# Designing a nanobody against an archaeal retroviral aspartyl protease

The target is a retroviral aspartyl protease from Archaea.

Target sequence: MVRRFDRIRIYKDERLLEVDALFDTGSSESYLAERVAEKVGYERYEEPLKVPLAVESYDAEIIGYSTCFLEIAGYRLPTIKALGVIKGLRVDAIVGIDIIEPYEITLEKDRITYKRSPPGPYLF

Starting nanobody, numbered sequentially along the chain: QVQLVESGGGLVQTGGSLRLSCAASGRTSSLWIMGWFRQAPGKEREFVSSIDWDDGDTFYANSVKGRFTISRDNAKNTVYLQMNSLKAEDTAVYYCAAMKWWTTRPEEAEKYDYWGQGTQVTVSS

Computed backbone of the complex, before any changes:
């Protein structure tokens, strides 16, 4: 499990947001904090989903999903992403392996890079 | 486009209070964050406070917390900075700024798209 922080940009409709994202190879999915999702816009579930968060034995409450475009390390990903919305998440966003692996994102000590140019998605 | 006009600067004694205003005009519906910065002679411009245009959420530099309050009047497209318990080190030109996008780091001056001309605040003992 590897973790690194970097700034990402989120685009939805005419809105642009910049937040701190935790890149976490221990997360199978990508998420937004509720406070961020309120700025972006998201769809609520009627009933929240409870899932274990891999780290800290913390159970997460997924209250909805947001569909948006992401810019990571200066590259705007070409397809819309569906990110789960977590109530009480302590970081602004989590970028999980559902994004890290297809785009071959490399988590270096203090920065995020792409293995290939142009970046993916590459499915192997 | 957006124009920002500050007012309310002046001379005030230590311990006194002053309220700055920043009136926004033009395409103000595109704004996300408005903030205040200040610059004393010979010093770098520093962040003072910001307010989210939409929900009124606020952020303050540590040096002004508890003394300054930022607020917004939606009907007037105006942002205010209430400055209480003023100190000599608060002496500076105060600038209003605005940006068309949202960030969790509103203290970064290079992110702001629009700037006012500034208003002088002088705190004398």
């Amino acid at each position: 499990m590897v973790r690194r922080f970097d700034r990402i940009r989120i685009y939805k409709d005419e809105r642009l947001l910049e937040v701190d994202a935790l890149f976490d190879t221990g997360s199978s999915e990508s998420y937004l904090a509720e406070r961020v999702a309120e700025k972006v816009g998201y769809e609520r579930y009627e009933e929240p989903l409870k899932v274990p968060l891999a780290v800290e034995s913390y159970d997460a409450e997924i209250i909805g999903y947001s569909t948006c475009f992401l810019e990571i390390a200066g590259y705007r990903l070409p397809t819309i992403k569906a990110l789960g919305v977590i109530k009480g998440l302590r970081v602004d966003a989590i970028v999980g392996i559902d994004i890290i692996e297809p785009y071959e994102i490399t988590l270096e000590k203090d920065r995020i890079t792409y293995k290939r140019s142009p970046p993916g998605p590459y499915l192997f | 486009q957006v124009q920002l006009v500050e007012s309310g600067g002046g001379l005030v004694q230590t311990g006194g209070s002053l309220r700055l205003s920043c009136a926004a005009s033009g395409r103000t519906s595109s704004l996300w964050i408005m903030g205040w910065f200040r610059q004393a002679p010979g010093k770098e411009r520093e962040f003072v406070s910001s307010i989210d245009w939409d929900d009124g959420d606020t952020f303050y530099a540590n040096s002004v917390k508890g003394r300054f309050t930022i607020s917004r009047d939606n009907a007037k497209n105006t942002v205010y900075l209430q400055m209480n318990s003023l100190k000599a080190e608060d002496t500076a030109v105060y600038y209003c700024a605005a940006m068309k996008w949202w960030t969790t780091r509103p203290e970064e001056a290079e992110k702001y798209d629009y700037w006012g001309q500034g208003t002088q605040v002088t705190v004398s003992s």

All structures and outcomes here are computed predictions, unverified by measurement.

## W102Y and K111P

Are W102Y and K111P, both in the nanobody's CDR3 loop, deleterious to binding? Yes, they are predicted to be, so the starting design stays.

Trp102 forms backbone hydrogen bonds with Leu16 and Glu18 on a target strand, while its rings rest against the target's Leu17 and Lys39. Lys111 makes a salt bridge to Glu18. The candidate cannot be placed reliably, so we can only infer that tyrosine covers too little surface or that proline's lack of charge is costly.

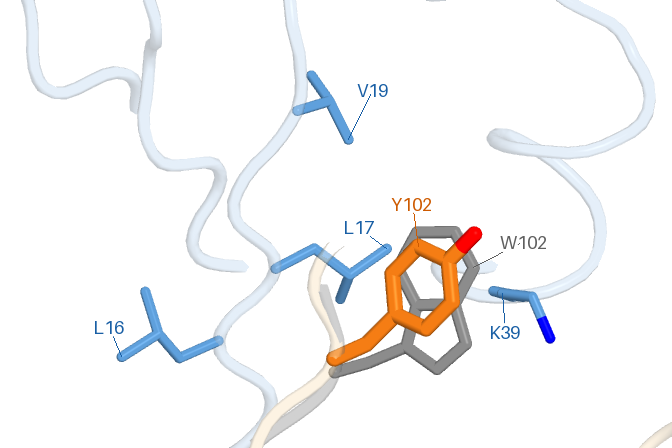
W102Y near the target's Leu16, Leu17, Val19 and Lys39, with the old side chain gray, the new one orange and target residues blue. Only one of the repeated predictions is pictured each time, with dashes for its possible hydrogen bonds; only those that persist from model to model count as bonds in the text.

## W32Q and T103Y

Is binding preserved, improved or reduced following W32Q in CDR1 and T103Y in CDR3? Reduced, by prediction, and neither is kept.

Trp32 lies against the target's Arg15, and Thr103 hydrogen-bonds to the target's Arg7 and the Glu18 backbone. Glutamine gives up a broad aromatic face, and tyrosine may be too long for threonine's place. The candidate's position is too uncertain to confirm either idea.

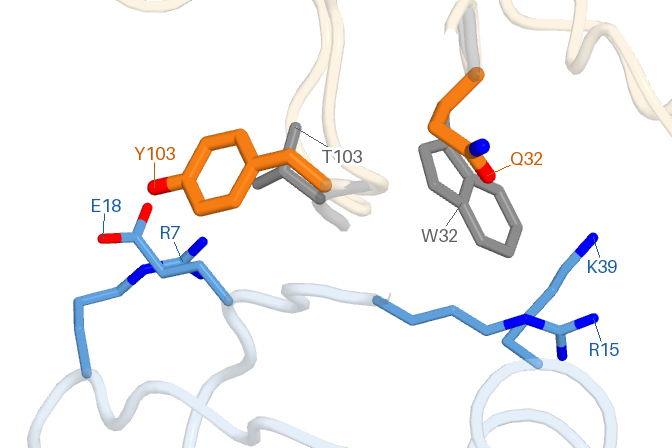
T103Y and W32Q laid onto the earlier design's pose, with the target's Arg7, Arg15, Glu18 and Lys39.

## W101V and T104P

What do W101V and T104P, both in CDR3, do to the interaction? They tighten it in the model, and this candidate becomes the best design so far.

Val101 keeps tryptophan's contacts with the target's Leu16 and Glu18 and adds Leu17. Pro104 still meets the target's Val19 but gives up threonine's hydrogen bonds to Arg7, Asp92 and the Glu18 backbone. The nanobody's Thr103 also loses its bond to Arg7.

In exchange, Trp32 reaches the target's Leu16, and new salt bridges link the nanobody's Arg105 to Asp92 and its Glu108 to Arg7. The loop may settle better overall, though neither substitution can take the credit alone.

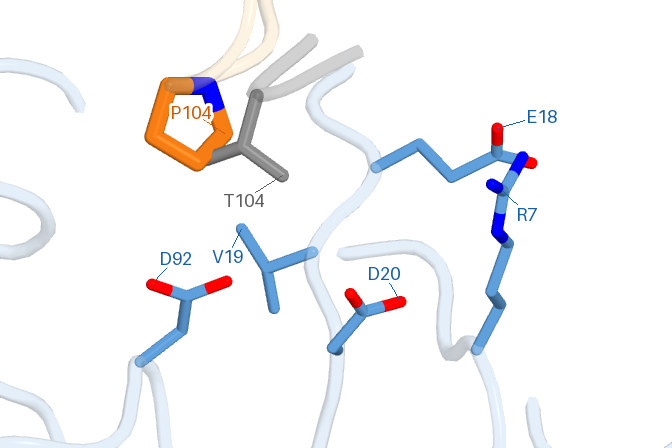
T104P with the target's Arg7, Glu18, Val19, Asp20 and Asp92.

## D52W and K111W

Do D52W in CDR2 and K111W in CDR3 harm binding? Yes, the predicted harm is large, and both are discarded.

Asp52 pairs with Lys39 on a target helix, and Lys111 with the target's Glu18. Tryptophan is bulky and uncharged, so it can replace neither salt bridge. That may be why the model finds no dependable arrangement for the complex.

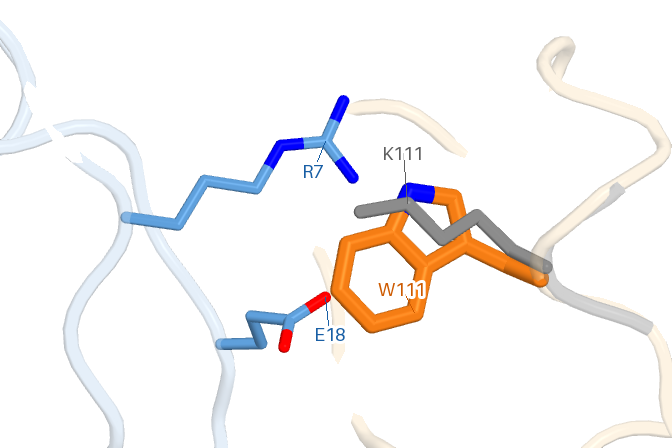
K111W laid onto the earlier design's pose, with the target's Arg7 and Glu18.

## W32D and K111E

Does binding hold, rise or fall after W32D and K111E? It is predicted to fall, leaving the best design so far unchanged.

Trp32 now spans the target's Arg15, Leu16 and Leu17, whereas the short Asp32 only grazes Leu16. Glu111 turns an unfavorable proximity to the target's Arg7 into a salt bridge, but forfeits the one to Glu18. The nanobody's Glu108 also lets go of Arg7, and its Asp57 of Lys39. One new charge pair apparently cannot repay these losses.

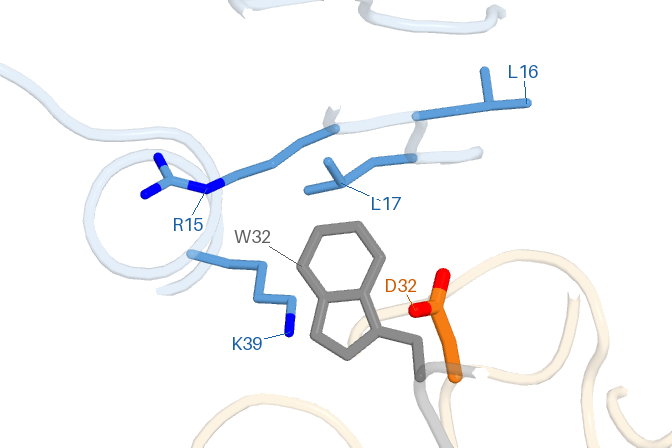
W32D with the target's Arg15, Leu16, Leu17 and Lys39.

## D55Y and K111R

How do D55Y in CDR2 and K111R affect the interaction? They are expected to loosen it greatly, so neither is carried forward.

Asp55 is another partner of the target's Lys39, and tyrosine removes its charge. Arginine stays positive and could in principle still pair with Glu18, although it might also crowd the target's Arg7. Without a trustworthy placement, even this conservative substitution cannot be cleared of blame.

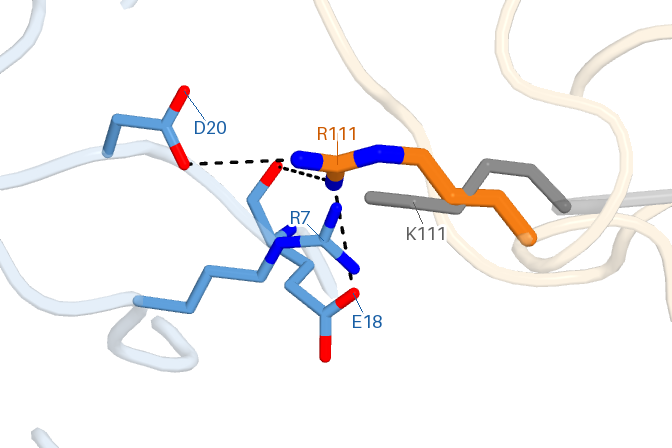
K111R with the target's Arg7, Glu18 and Asp20.

## D54G and D57Q

Are D54G and D57Q, both in CDR2, deleterious? Yes, strongly so in the prediction, and both aspartates stay.

In the best design so far, Asp54 forms a salt bridge with the target's Arg15, and Asp57 with Lys39. Glycine has no side chain, and glutamine is polar but neutral. The model no longer settles on a binding position, which suggests that this positive patch needs negative partners.

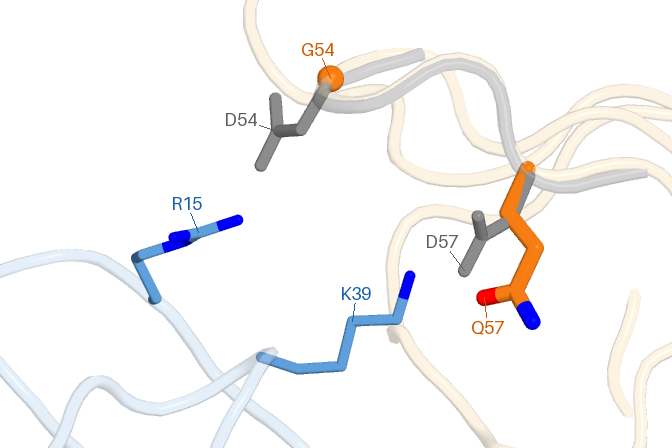
D57Q and D54G laid onto the earlier design's pose, with the target's Arg15 and Lys39.

## V101Y and K111Y

Is binding maintained, strengthened or weakened by V101Y and K111Y? It is predicted to be much weaker, and the candidate is dropped.

Val101 sits against the target's Leu16, Leu17 and Glu18. Tyrosine returns a large ring to that spot and, at position 111, removes the charge that pairs with Glu18. Either could matter, but the modelled complex is too uncertain to tell.

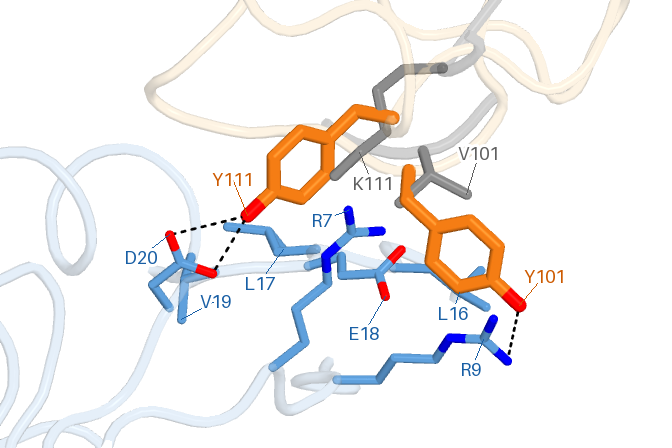
V101Y and K111Y with the target's Arg7, Arg9 and Leu16 through Asp20.

## D54I and W102R

What happens to the interaction with D54I and W102R? It loosens sharply in the model, so both are set aside.

Isoleucine cannot reproduce Asp54's salt bridge to the target's Arg15. Arginine replaces the rings that Trp102 lays on Leu17 and Lys39, and would bring a positive charge toward that lysine. Lost packing and repulsion are plausible causes, though no credible binding geometry emerges to check them against.

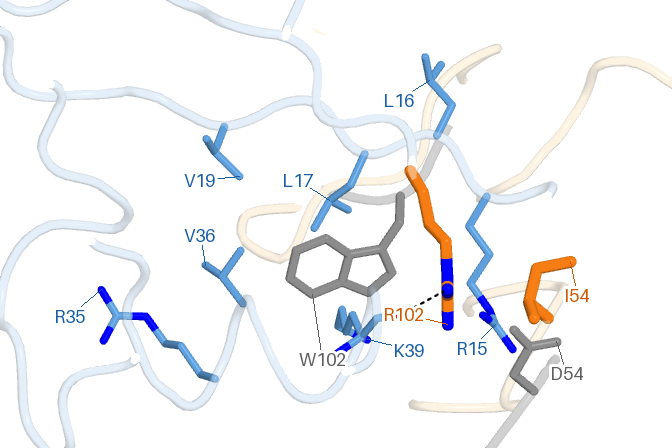
W102R and D54I with target residues including Arg15, Leu17, Arg35 and Lys39.

## D52W and D55W

Do D52W and D55W damage binding? Yes, the computed damage is severe, and the best design so far stands.

Both aspartates pair with the target's Lys39. An aromatic ring can interact favorably with lysine, but here the model cannot position the nanobody with any certainty. Small, charged side chains seem to suit this spot better than bulky ones.

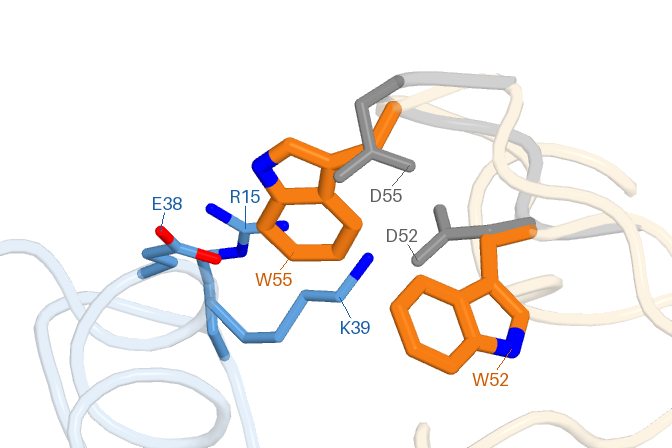
D55W and D52W laid onto the earlier design's pose, with the target's Arg15, Glu38 and Lys39.

## D54S and D55F

Is binding preserved, improved or reduced following D54S and D55F? Greatly reduced, according to the prediction, and neither is retained.

Asp54 and Asp55 pair with the target's Arg15 and Lys39, respectively. Serine offers a hydrogen bond without a charge, and phenylalanine offers only a nonpolar ring. The placement is again unreliable, consistent with CDR2 depending on its acidity.

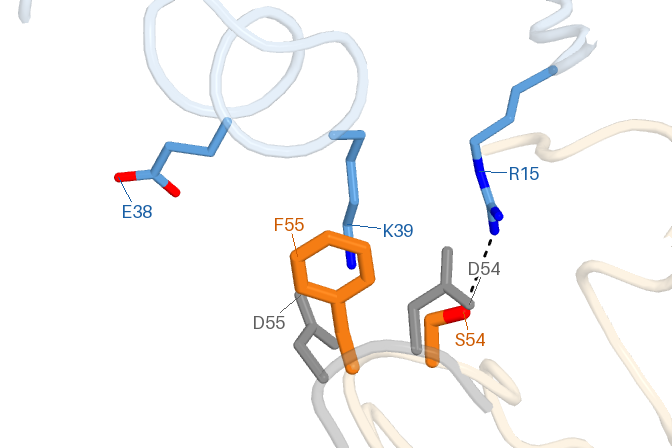
D55F and D54S with the target's Arg15, Glu38 and Lys39.

## M99I and P104T

What do M99I and P104T, both in CDR3, do to the interaction? They are predicted to loosen it, so Met99 and Pro104 remain.

Neither residue at position 99 keeps a lasting contact with the target. Threonine returns to position 104 without its original hydrogen bonds, merely brushing the target's Glu18, Asp20 and Asp92 where proline rested on Val19. The nanobody's Trp32, Asp57 and Arg105 lose their contacts with Leu16, Lys39 and Asp92, respectively. What a residue achieves here appears to depend on the rest of the loop.

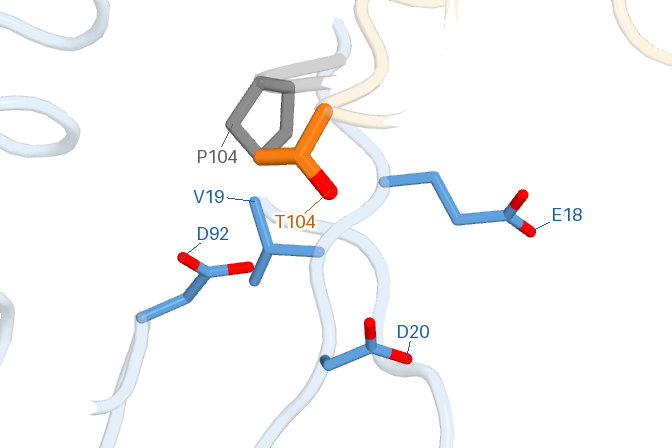
P104T with the target's Glu18, Val19, Asp20 and Asp92.

## R105F and K111Q

Are R105F and K111Q, both in CDR3, deleterious to binding? In the model they are, and both are rejected.

Arg105 bridges to the target's Asp20 and Asp92, while phenylalanine finds no stable partner. Gln111 loses the salt bridge to Glu18 and only skims Arg7. Trp32 gains a hydrogen bond to the target's Leu16 backbone, but the nanobody's Asp57 and Glu108 lose their salt bridges. These target acids seem to need positive charges opposite them.

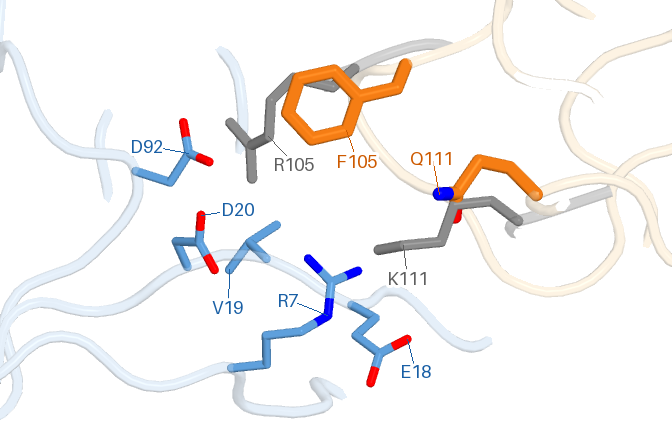
R105F and K111Q with the target's Arg7, Glu18, Val19, Asp20 and Asp92.

## M99K and V101I

Does binding hold, improve or decline with M99K and V101I? It is predicted to improve, making this the best design so far.

Like methionine, Lys99 has no persistent contact with the target. Ile101 meets the same Leu16, Leu17 and Glu18 as valine, and the nanobody's Thr103 now packs against Glu18. Isoleucine's extra carbon may give a closer fit, but the contacts change little and an indirect effect of Lys99 is also possible.

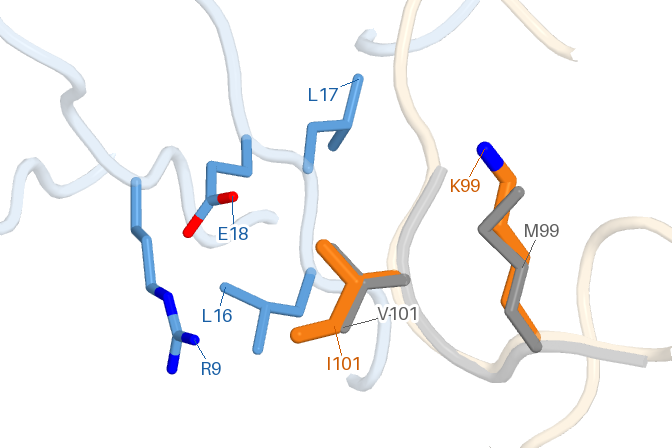
V101I and M99K with the target's Arg9, Leu16, Leu17 and Glu18.

## W53L and P104S

How do W53L in CDR2 and P104S change the interaction? They tighten it, by prediction, and both are carried forward.

Position 53 has no regular contact before or after. Pro104 rested on the target's Val19 and Asp92. Ser104 keeps the Val19 contact and hydrogen-bonds to Arg7 and Asp92, and its backbone NH, which proline lacks, allows pairing with Glu18.

There are costs. The nanobody's Ile101, Trp102 and Thr103 lose some packing, and its Glu108 and Lys111 approach like charges on the target. The regained hydrogen bonds may outweigh this, although threonine's mixed showing indicates that a hydroxyl is not enough, and Leu53 may contribute.

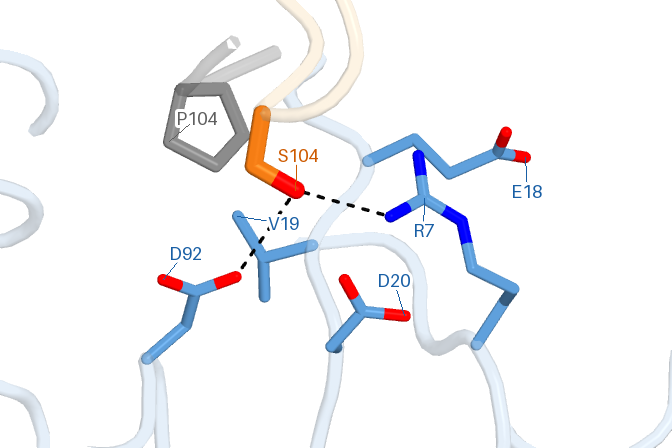
P104S with the target's Arg7, Glu18, Val19, Asp20 and Asp92.

## The final design

The best design overall differs from the start by W53L, M99K, W101I and T104S. It is predicted to bind far better, with a confidently modelled interface.

Final sequence: QVQLVESGGGLVQTGGSLRLSCAASGRTSSLWIMGWFRQAPGKEREFVSSIDLDDGDTFYANSVKGRFTISRDNAKNTVYLQMNSLKAEDTAVYYCAAKKIWTSRPEEAEKYDYWGQGTQVTVSS

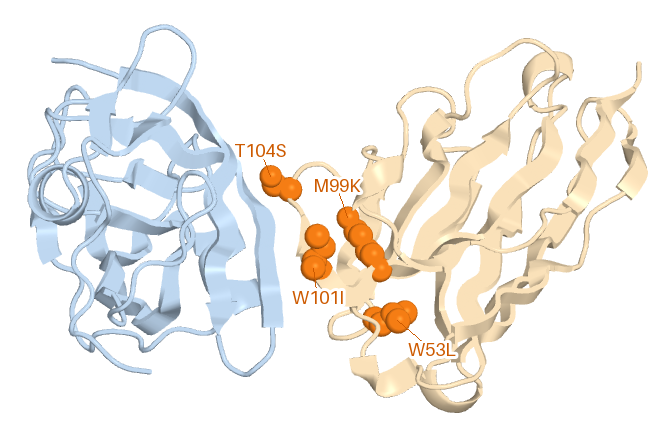
The whole final complex, with the target pale blue, the nanobody pale orange and the side chains that differ from the start as orange spheres.

## What this target wants from a binder

The predictions favor a CDR3 that pairs its backbone with the target's strand at Leu16 and Glu18, through nanobody positions 102 and 104. They favor tryptophans at 32 and 102 to cover the target's Leu17 and Lys39, and a branched aliphatic residue at 101 against Leu16. At 104, compact serine bonds to the target's Arg7 and Asp92, though proline also works in a suitable loop.

Around this core, the predictions favor matching charges. The nanobody's Asp52, Asp55 and Asp57 face Lys39, and Asp54 faces Arg15, while its Arg105 and Lys111 meet Asp20 and Glu18.

They argue against neutralizing the CDR2 aspartates, replacing Trp32, Trp102, Arg105 or Lys111, or putting tyrosine at 101 or 103. Because every substitution came with a partner, these preferences are inferences from pairs and are firmest where the same pattern recurs.